Designing a Minibinder for Ribosomal Protein L29

The target is the bacterial 50S ribosomal protein L29.

Target sequence: MTKKMTELTGAEVNKGVQASESGGTMITGAGIDFYKLLTIRQALQLQMVGMRMSSRLPQGTTLARRHLGLKGNKESLLRQVQELIDRIQAERAADAAERAADAD

Starting binder: RSFLELFLEFLEENPEKILKMFKKIKKNPKAQKIMKKASKIATEAAEKIAEEEEEEEDDDEVFFYSIAILNMLLLLYYSIS

The two are predicted to dock like this:
Amino acid sequence: MTKKMTELTGAEVNKGVQASESGGTMITGAGIDFYKLLTIRQALQLQMVGMRMSSRLPQGTTLARRHLGLKGNKESLLRQVQELIDRIQAERAADAAERAADAD
Amino acid sequence: RSFLELFLEFLEENPEKILKMFKKIKKNPKAQKIMKKASKIATEAAEKIAEEEEEEEDDDEVFFYSIAILNMLLLLYYSIS
Repeated sequence: MTKKMTELTGAEVNKGVQASESGGTMITGAGIDFYKLLTIRQALQLQMVGMRMSSRLPQGTTLARRHLGLKGNKESLLRQVQELIDRIQAERAADAAERAADAD
Repeated sequence: RSFLELFLEFLEENPEKILKMFKKIKKNPKAQKIMKKASKIATEAAEKIAEEEEEEEDDDEVFFYSIAILNMLLLLYYSIS
């Protein structure tokens, strides 16, 4: 599969993040990709304040460039990642509203 | 209800709140020391998980595991304090 994480849609994420009333949350496929995206944002936030998980592990800029194909300095990368997350979350909300309306 | 649902909600929290939290930790030497210990514990656990999954040499996957564990530690600390 050649689909990039930057092409992820909110509807795909919702299918990959299913909560069960009795069994907990199922995270599959696109749901895992979305949580990796959130994790990259957190890594950039750590880097912005000069904190690091370990000297042996990659920083947020490395992850954003490698996994998302993005370019720029840490401030630009954080902005681009945040915009991507904002778009996906808006799509998730629209998808959830559509599903709620259909269930009536 | 489940830790996974709480974990998901924590990760989706407003990024300005998360950044503000990191800035507060950076300014407080005691908080910074606690964060360093949590980061070390999370990294060591992530390395063990990666070893079990035969991913030990994939630093990116070790990092993703380490962040998940760090956030779980932060959630536990918040819930008992």

Every structure and binding effect here is a model's prediction, and none is an experimental finding.

Problem: True or false: S39H with D60E would boost the starting binder's predicted affinity.

Solution: False; predicted affinity drops sharply, and the starting design remains our reference. Binder Ser39 rests on target Met53. Asp60, in the binder's fourth helix, lies against target Leu63, forms a salt bridge with Arg66 and hydrogen-bonds to His67. The variant cannot be placed reliably. Glutamate may overreach, or histidine may crowd Met53; we cannot separate the two.

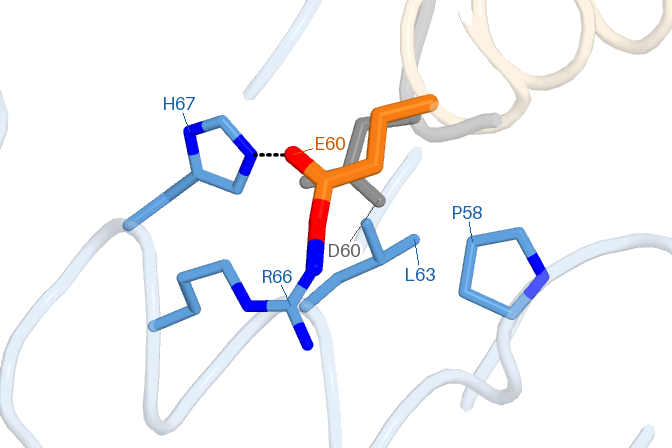
D60E with target Pro58, Leu63, Arg66 and His67; in close-ups the old side chain is gray, the new one orange and the target's residues blue. In every panel, a dashed line is a polar contact in that particular model; a bond that most other predictions lack is treated as absent in the text.

Problem: True or false: K26Y with D60Q strengthens modelled binding.

Solution: False; modelled binding gets much weaker, with no dependable arrangement of the chains. Lys26, in the binder's second helix, only grazes target Val49, Gly50 and Met51. Glutamine at 60 lacks the charge that pairs with target Arg66, a plausible cause, though the bulky tyrosine may contribute.

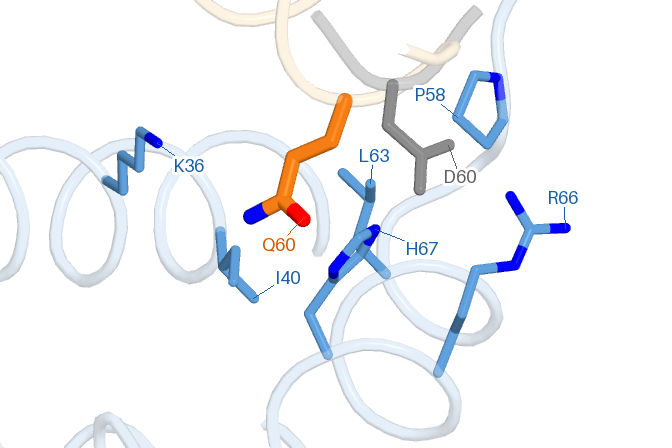
D60Q with target Lys36, Ile40, Pro58, Leu63, Arg66 and His67.

Problem: Would the variant with F22A and K26A be expected to bind less well than the reference?

Solution: Yes, far less well, and its predicted placement is uncertain. Phe22, in the binder's second helix, lies across target Gln42, Gln45, Leu46, Val49 and Met51. Alanine cannot cover that largely greasy patch, which probably matters more than trimming the peripheral Lys26.

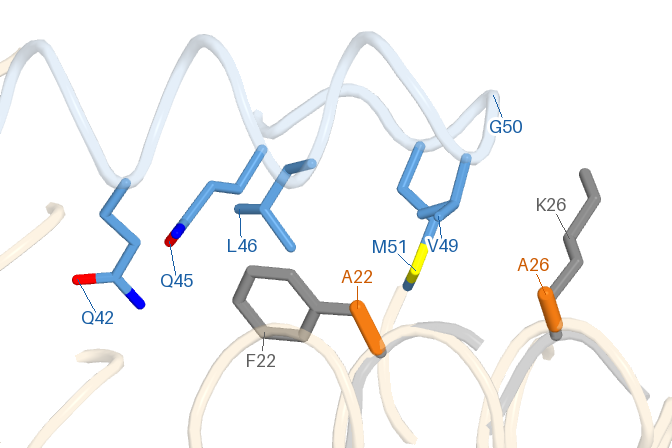
F22A and K26A with target Gln42, Gln45, Leu46, Val49, Gly50 and Met51.

Problem: Evaluate how L8G with F22L affects predicted binding.

Solution: The variant probably underperforms the reference. Leu8, in the binder's first helix, contacts target Val17, Ile27 and Tyr35, whereas glycine merely brushes Leu38 and tends to loosen helices. Leucine at 22 keeps target Gln45, Leu46 and Val49 but loses Gln42 and Met51. Either change could outweigh the contacts gained elsewhere.

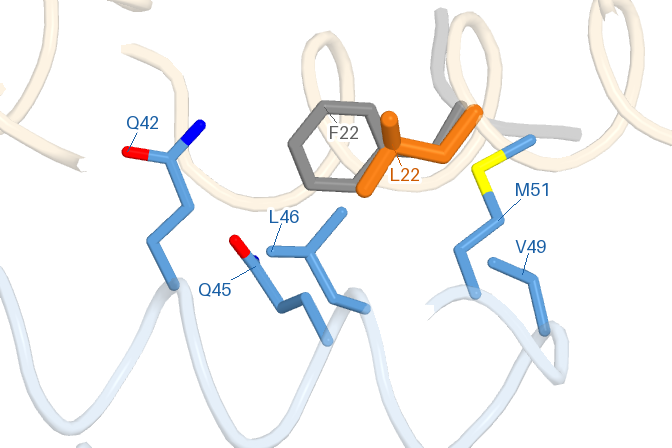
F22L with target Gln42, Gln45, Leu46, Val49 and Met51.

Problem: True or false: V62L with F64L would raise computed affinity.

Solution: False; computed affinity falls steeply, and no trustworthy complex emerges. In the binder's fourth helix, Val62 touches target Leu57, while Phe64 sits against Lys36, Thr39, Ile40 and His67. Both replacements stay hydrophobic, so shape is the likely problem, at either position or both.

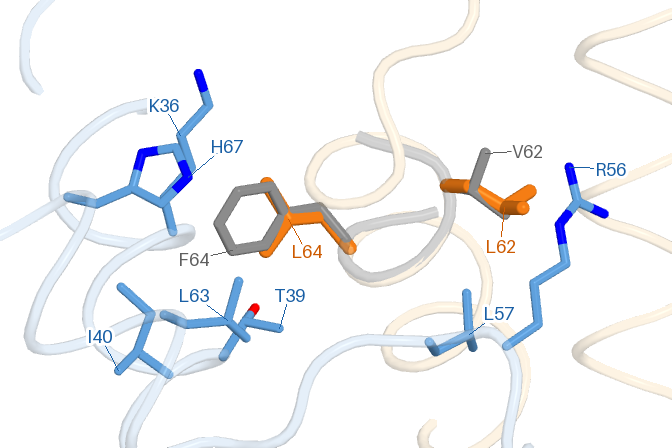
F64L and V62L with target Lys36, Thr39, Ile40, Arg56, Leu57, Leu63 and His67.

Problem: True or false: M21F with E61Q strengthens predicted binding.

Solution: False; predicted binding is essentially unchanged, so we keep the reference. Binder position 21 makes no lasting target contact with either side chain. Binder Glu61 forms a salt bridge with target Lys36, which glutamine hardly reaches. That bridge appears dispensable, unless M21F masks its loss.

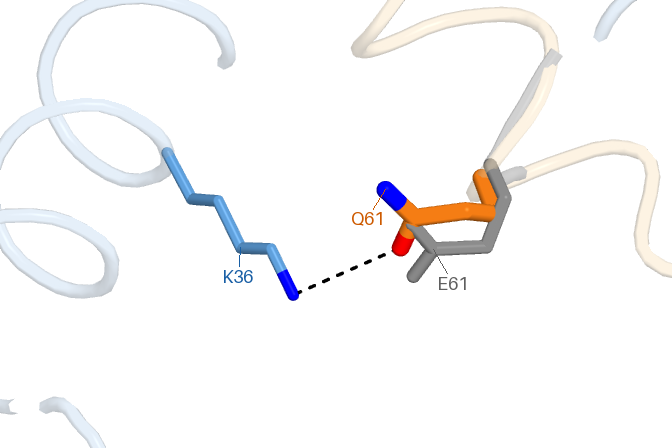
E61Q with target Lys36.

Problem: Would the I67M variant bind less well than the reference in the model?

Solution: No, it is predicted to bind better and becomes the reference. Ile67, in the binder's fourth helix, contacts target Thr39 and Met53. Methionine keeps both and adds Gln42 and Leu46. Its longer, unbranched chain seems to fill this space better, although binder Phe22 loses Gln42 and Leu8 loses target Ile27.

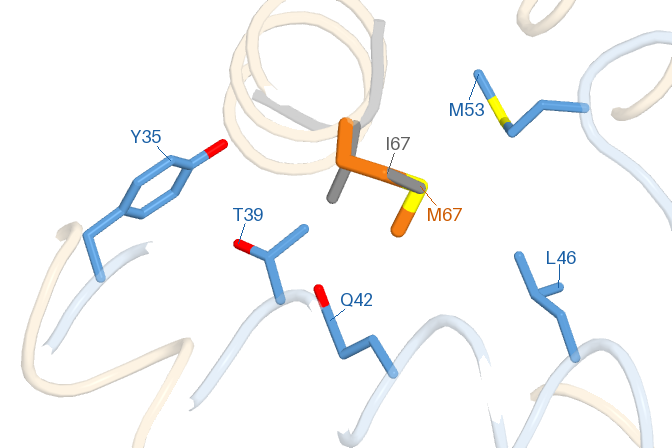
I67M with target Tyr35, Thr39, Gln42, Leu46 and Met53.

Problem: Evaluate how F64M affects modelled binding.

Solution: It probably underperforms the reference by a wide margin, and the model finds no convincing fit. Binder Phe64 packs against target Lys36, Thr39, Ile40 and His67, with a backbone hydrogen bond to Tyr35. A flexible chain apparently cannot replace the flat ring, which may also explain the result with leucine.

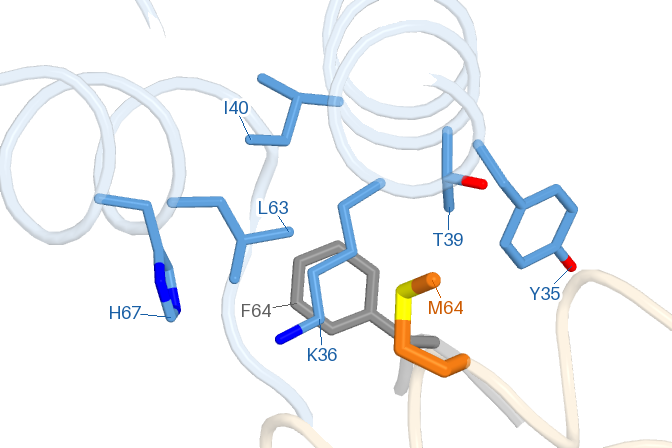
F64M with target Tyr35, Lys36, Thr39, Ile40, Leu63 and His67.

Problem: True or false: F64Y would boost predicted affinity.

Solution: False; predicted affinity stays level, and Phe64 is retained. Tyrosine preserves the contacts with target Tyr35, Lys36, Thr39 and His67, loses Ile40 and adds a hydrogen bond to His67. The aromatic ring seems to be what counts, with no net benefit from the hydroxyl.

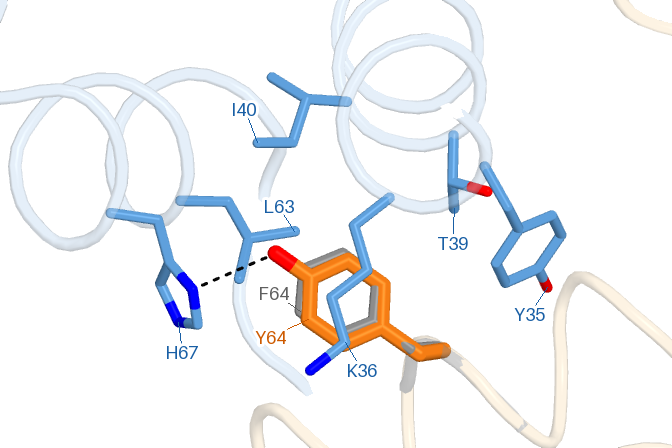
F64Y with target Tyr35, Lys36, Thr39, Ile40, Leu63 and His67.

Problem: True or false: R1Q with M35F strengthens computed binding.

Solution: True, computed binding improves, and both changes join the reference. The binder's first residue has no stable target contact before or after. In its third helix, Met35 touches target Met51, and phenylalanine reaches Leu46 too. Binder Ile25 and Lys26 also settle against Met51, with Lys26 hydrogen-bonding to the target's Gly50 backbone. Fuller coverage of this hydrophobic patch is a plausible reason, but M35F is not tested alone.

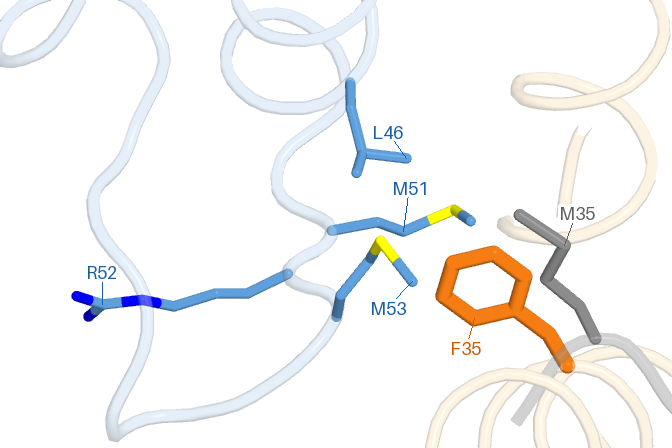
M35F with target Leu46, Met51, Arg52 and Met53.

Problem: Would the variant with L8I and L11T be expected to bind less well than the reference?

Solution: No, it is expected to bind better, and we carry both changes forward. Binder position 8 trades target Val17 and Tyr35 for Phe34. Binder Leu11 contacts target Tyr35 and Leu38 and makes a backbone hydrogen bond to Arg41; threonine only skims Leu38 and Arg41. Meanwhile binder Phe3 gains target Tyr35, and Leu4 gains Val17 and Gly31. The first helix may be seating differently, since the changed residues' own contacts do not explain the gain.

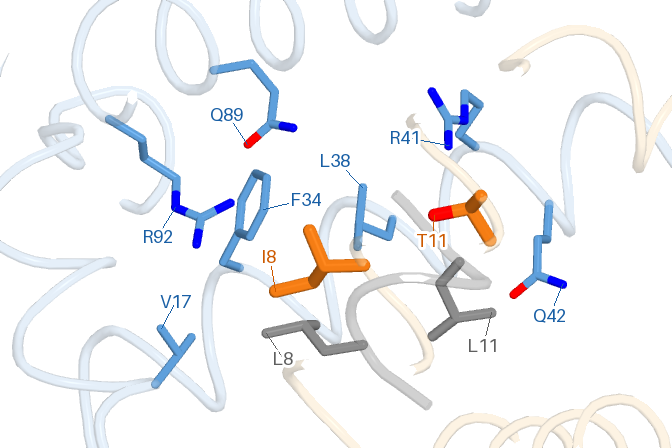
L8I and L11T with target Val17, Phe34, Leu38, Arg41, Gln42, Gln89 and Arg92.

Problem: Evaluate how F63I affects predicted binding.

Solution: It probably falls far short of the reference. Phe63, in the binder's fourth helix, nestles among target Ala43, Met53, Leu57, Pro58 and Leu63. Isoleucine retains only the leucines, suggesting that it is too small to span this hydrophobic site.

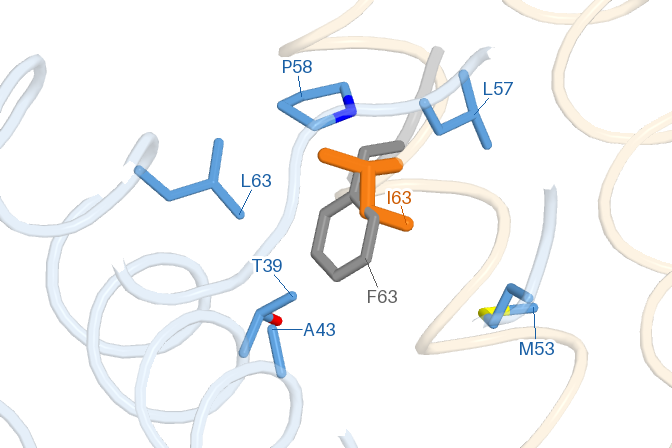
F63I with target Thr39, Ala43, Met53, Leu57, Pro58 and Leu63.

Problem: True or false: Q32R would increase modelled affinity.

Solution: False; modelled affinity holds about level, and the change is dropped. Neither side chain, here in the binder's third helix, consistently meets the target, so the added charge presumably has nothing to pair with.

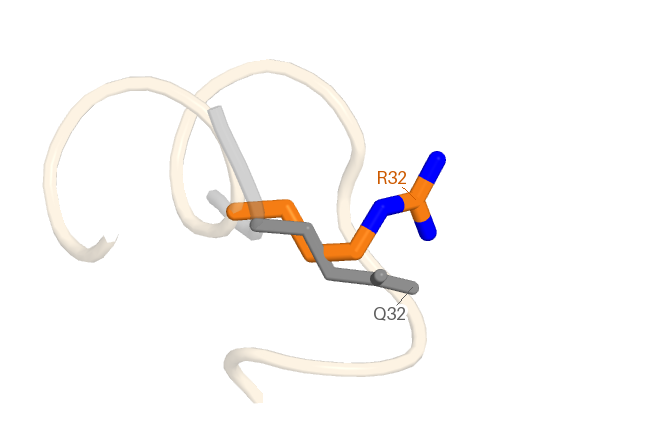
Q32R, with no target residue close enough to be drawn.

Problem: True or false: I8L with D60K strengthens predicted binding.

Solution: False; predicted binding gets much weaker. Leucine at binder position 8 keeps target Phe34 and adds Leu38. Lysine at 60 gives up target Leu63, the Arg66 salt bridge and the His67 hydrogen bond, only brushing that histidine. A positive charge beside Arg66 is the likelier culprit, though the changes come together.

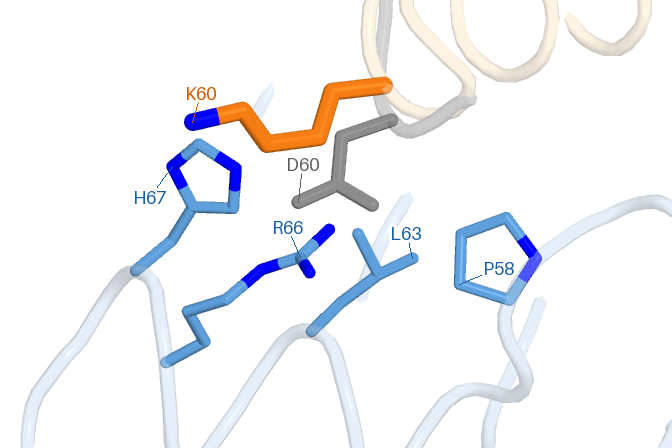
D60K with target Pro58, Leu63, Arg66 and His67.

Problem: Would the F22Q variant bind less well than the reference in the model?

Solution: Yes, it is predicted to bind far less well. Glutamine still meets target Gln45 and Leu46 but loses Val49 and Met51. This round isolates binder position 22, and a polar amide seems poor cover for those nonpolar residues. Together with the alanine and leucine results, this points to a need for a large hydrophobic side chain.

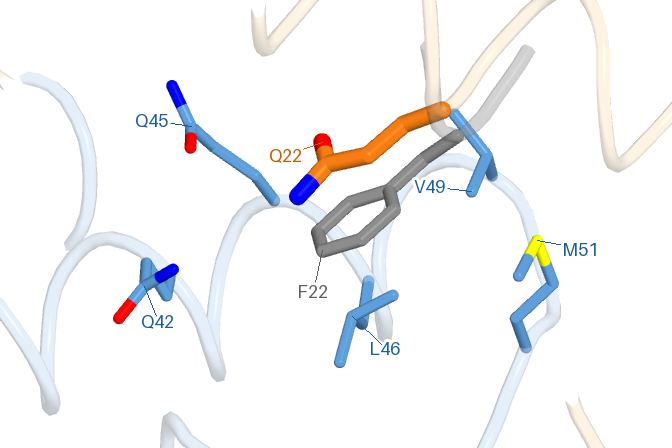
F22Q with target Gln42, Gln45, Leu46, Val49 and Met51.

Problem: Evaluate how S66A affects computed binding.

Solution: It probably matches the reference, which we keep. Ser66, in the binder's fourth helix, lightly touches target Met53 and Leu57. Alanine sits more snugly on Met53, but perhaps buries too little extra surface to matter.

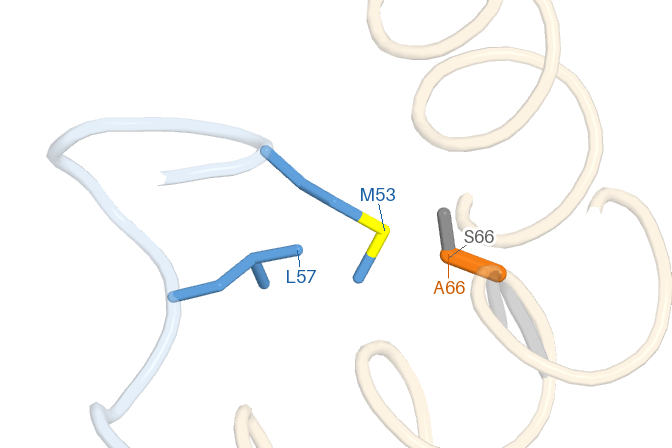
S66A with target Met53 and Leu57.

The best design carries R1Q, L8I, L11T, M35F and I67M. It is predicted to bind far better than the starting binder, with a confidently modelled interface.

Final sequence: QSFLELFIEFTEENPEKILKMFKKIKKNPKAQKIFKKASKIATEAAEKIAEEEEEEEDDDEVFFYSMAILNMLLLLYYSIS

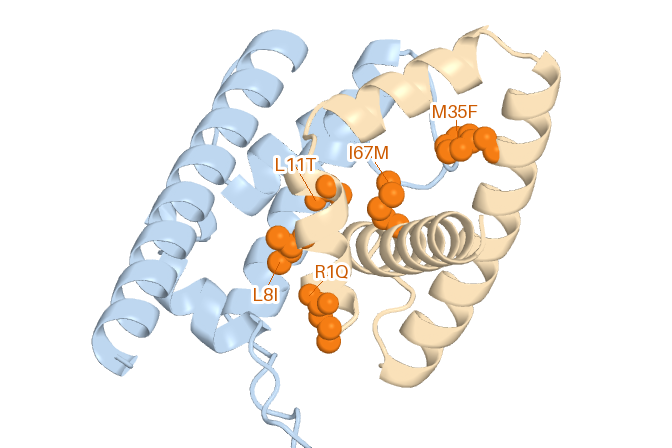
The final complex, with the target pale blue, the binder pale orange and side chains that differ from the start as orange spheres.

What does this target want? The predictions favor large aromatic side chains on the binder: Phe22 over target Leu46, Val49 and Met51; Phe63 among target Ala43, Met53, Leu57, Pro58 and Leu63; and phenylalanine or tyrosine at 64 against target Lys36 and His67. They favor methionine at binder position 67, reaching target Thr39, Gln42 and Met53. With less certainty about individual credit, they support Phe35 beside target Leu46 and Met51, and Ile8 with Thr11 in the first helix.

They also favor the short, acidic binder Asp60 beside target Arg66 and His67: every variant replacing it fares far worse, although each carries a second change. Avoid lengthening, neutralizing or reversing that charged side chain, and avoid swapping the rings at binder positions 22, 63 and 64 for nonaromatic side chains. The changes tried at binder positions 21, 32, 61 and 66 make little predicted difference.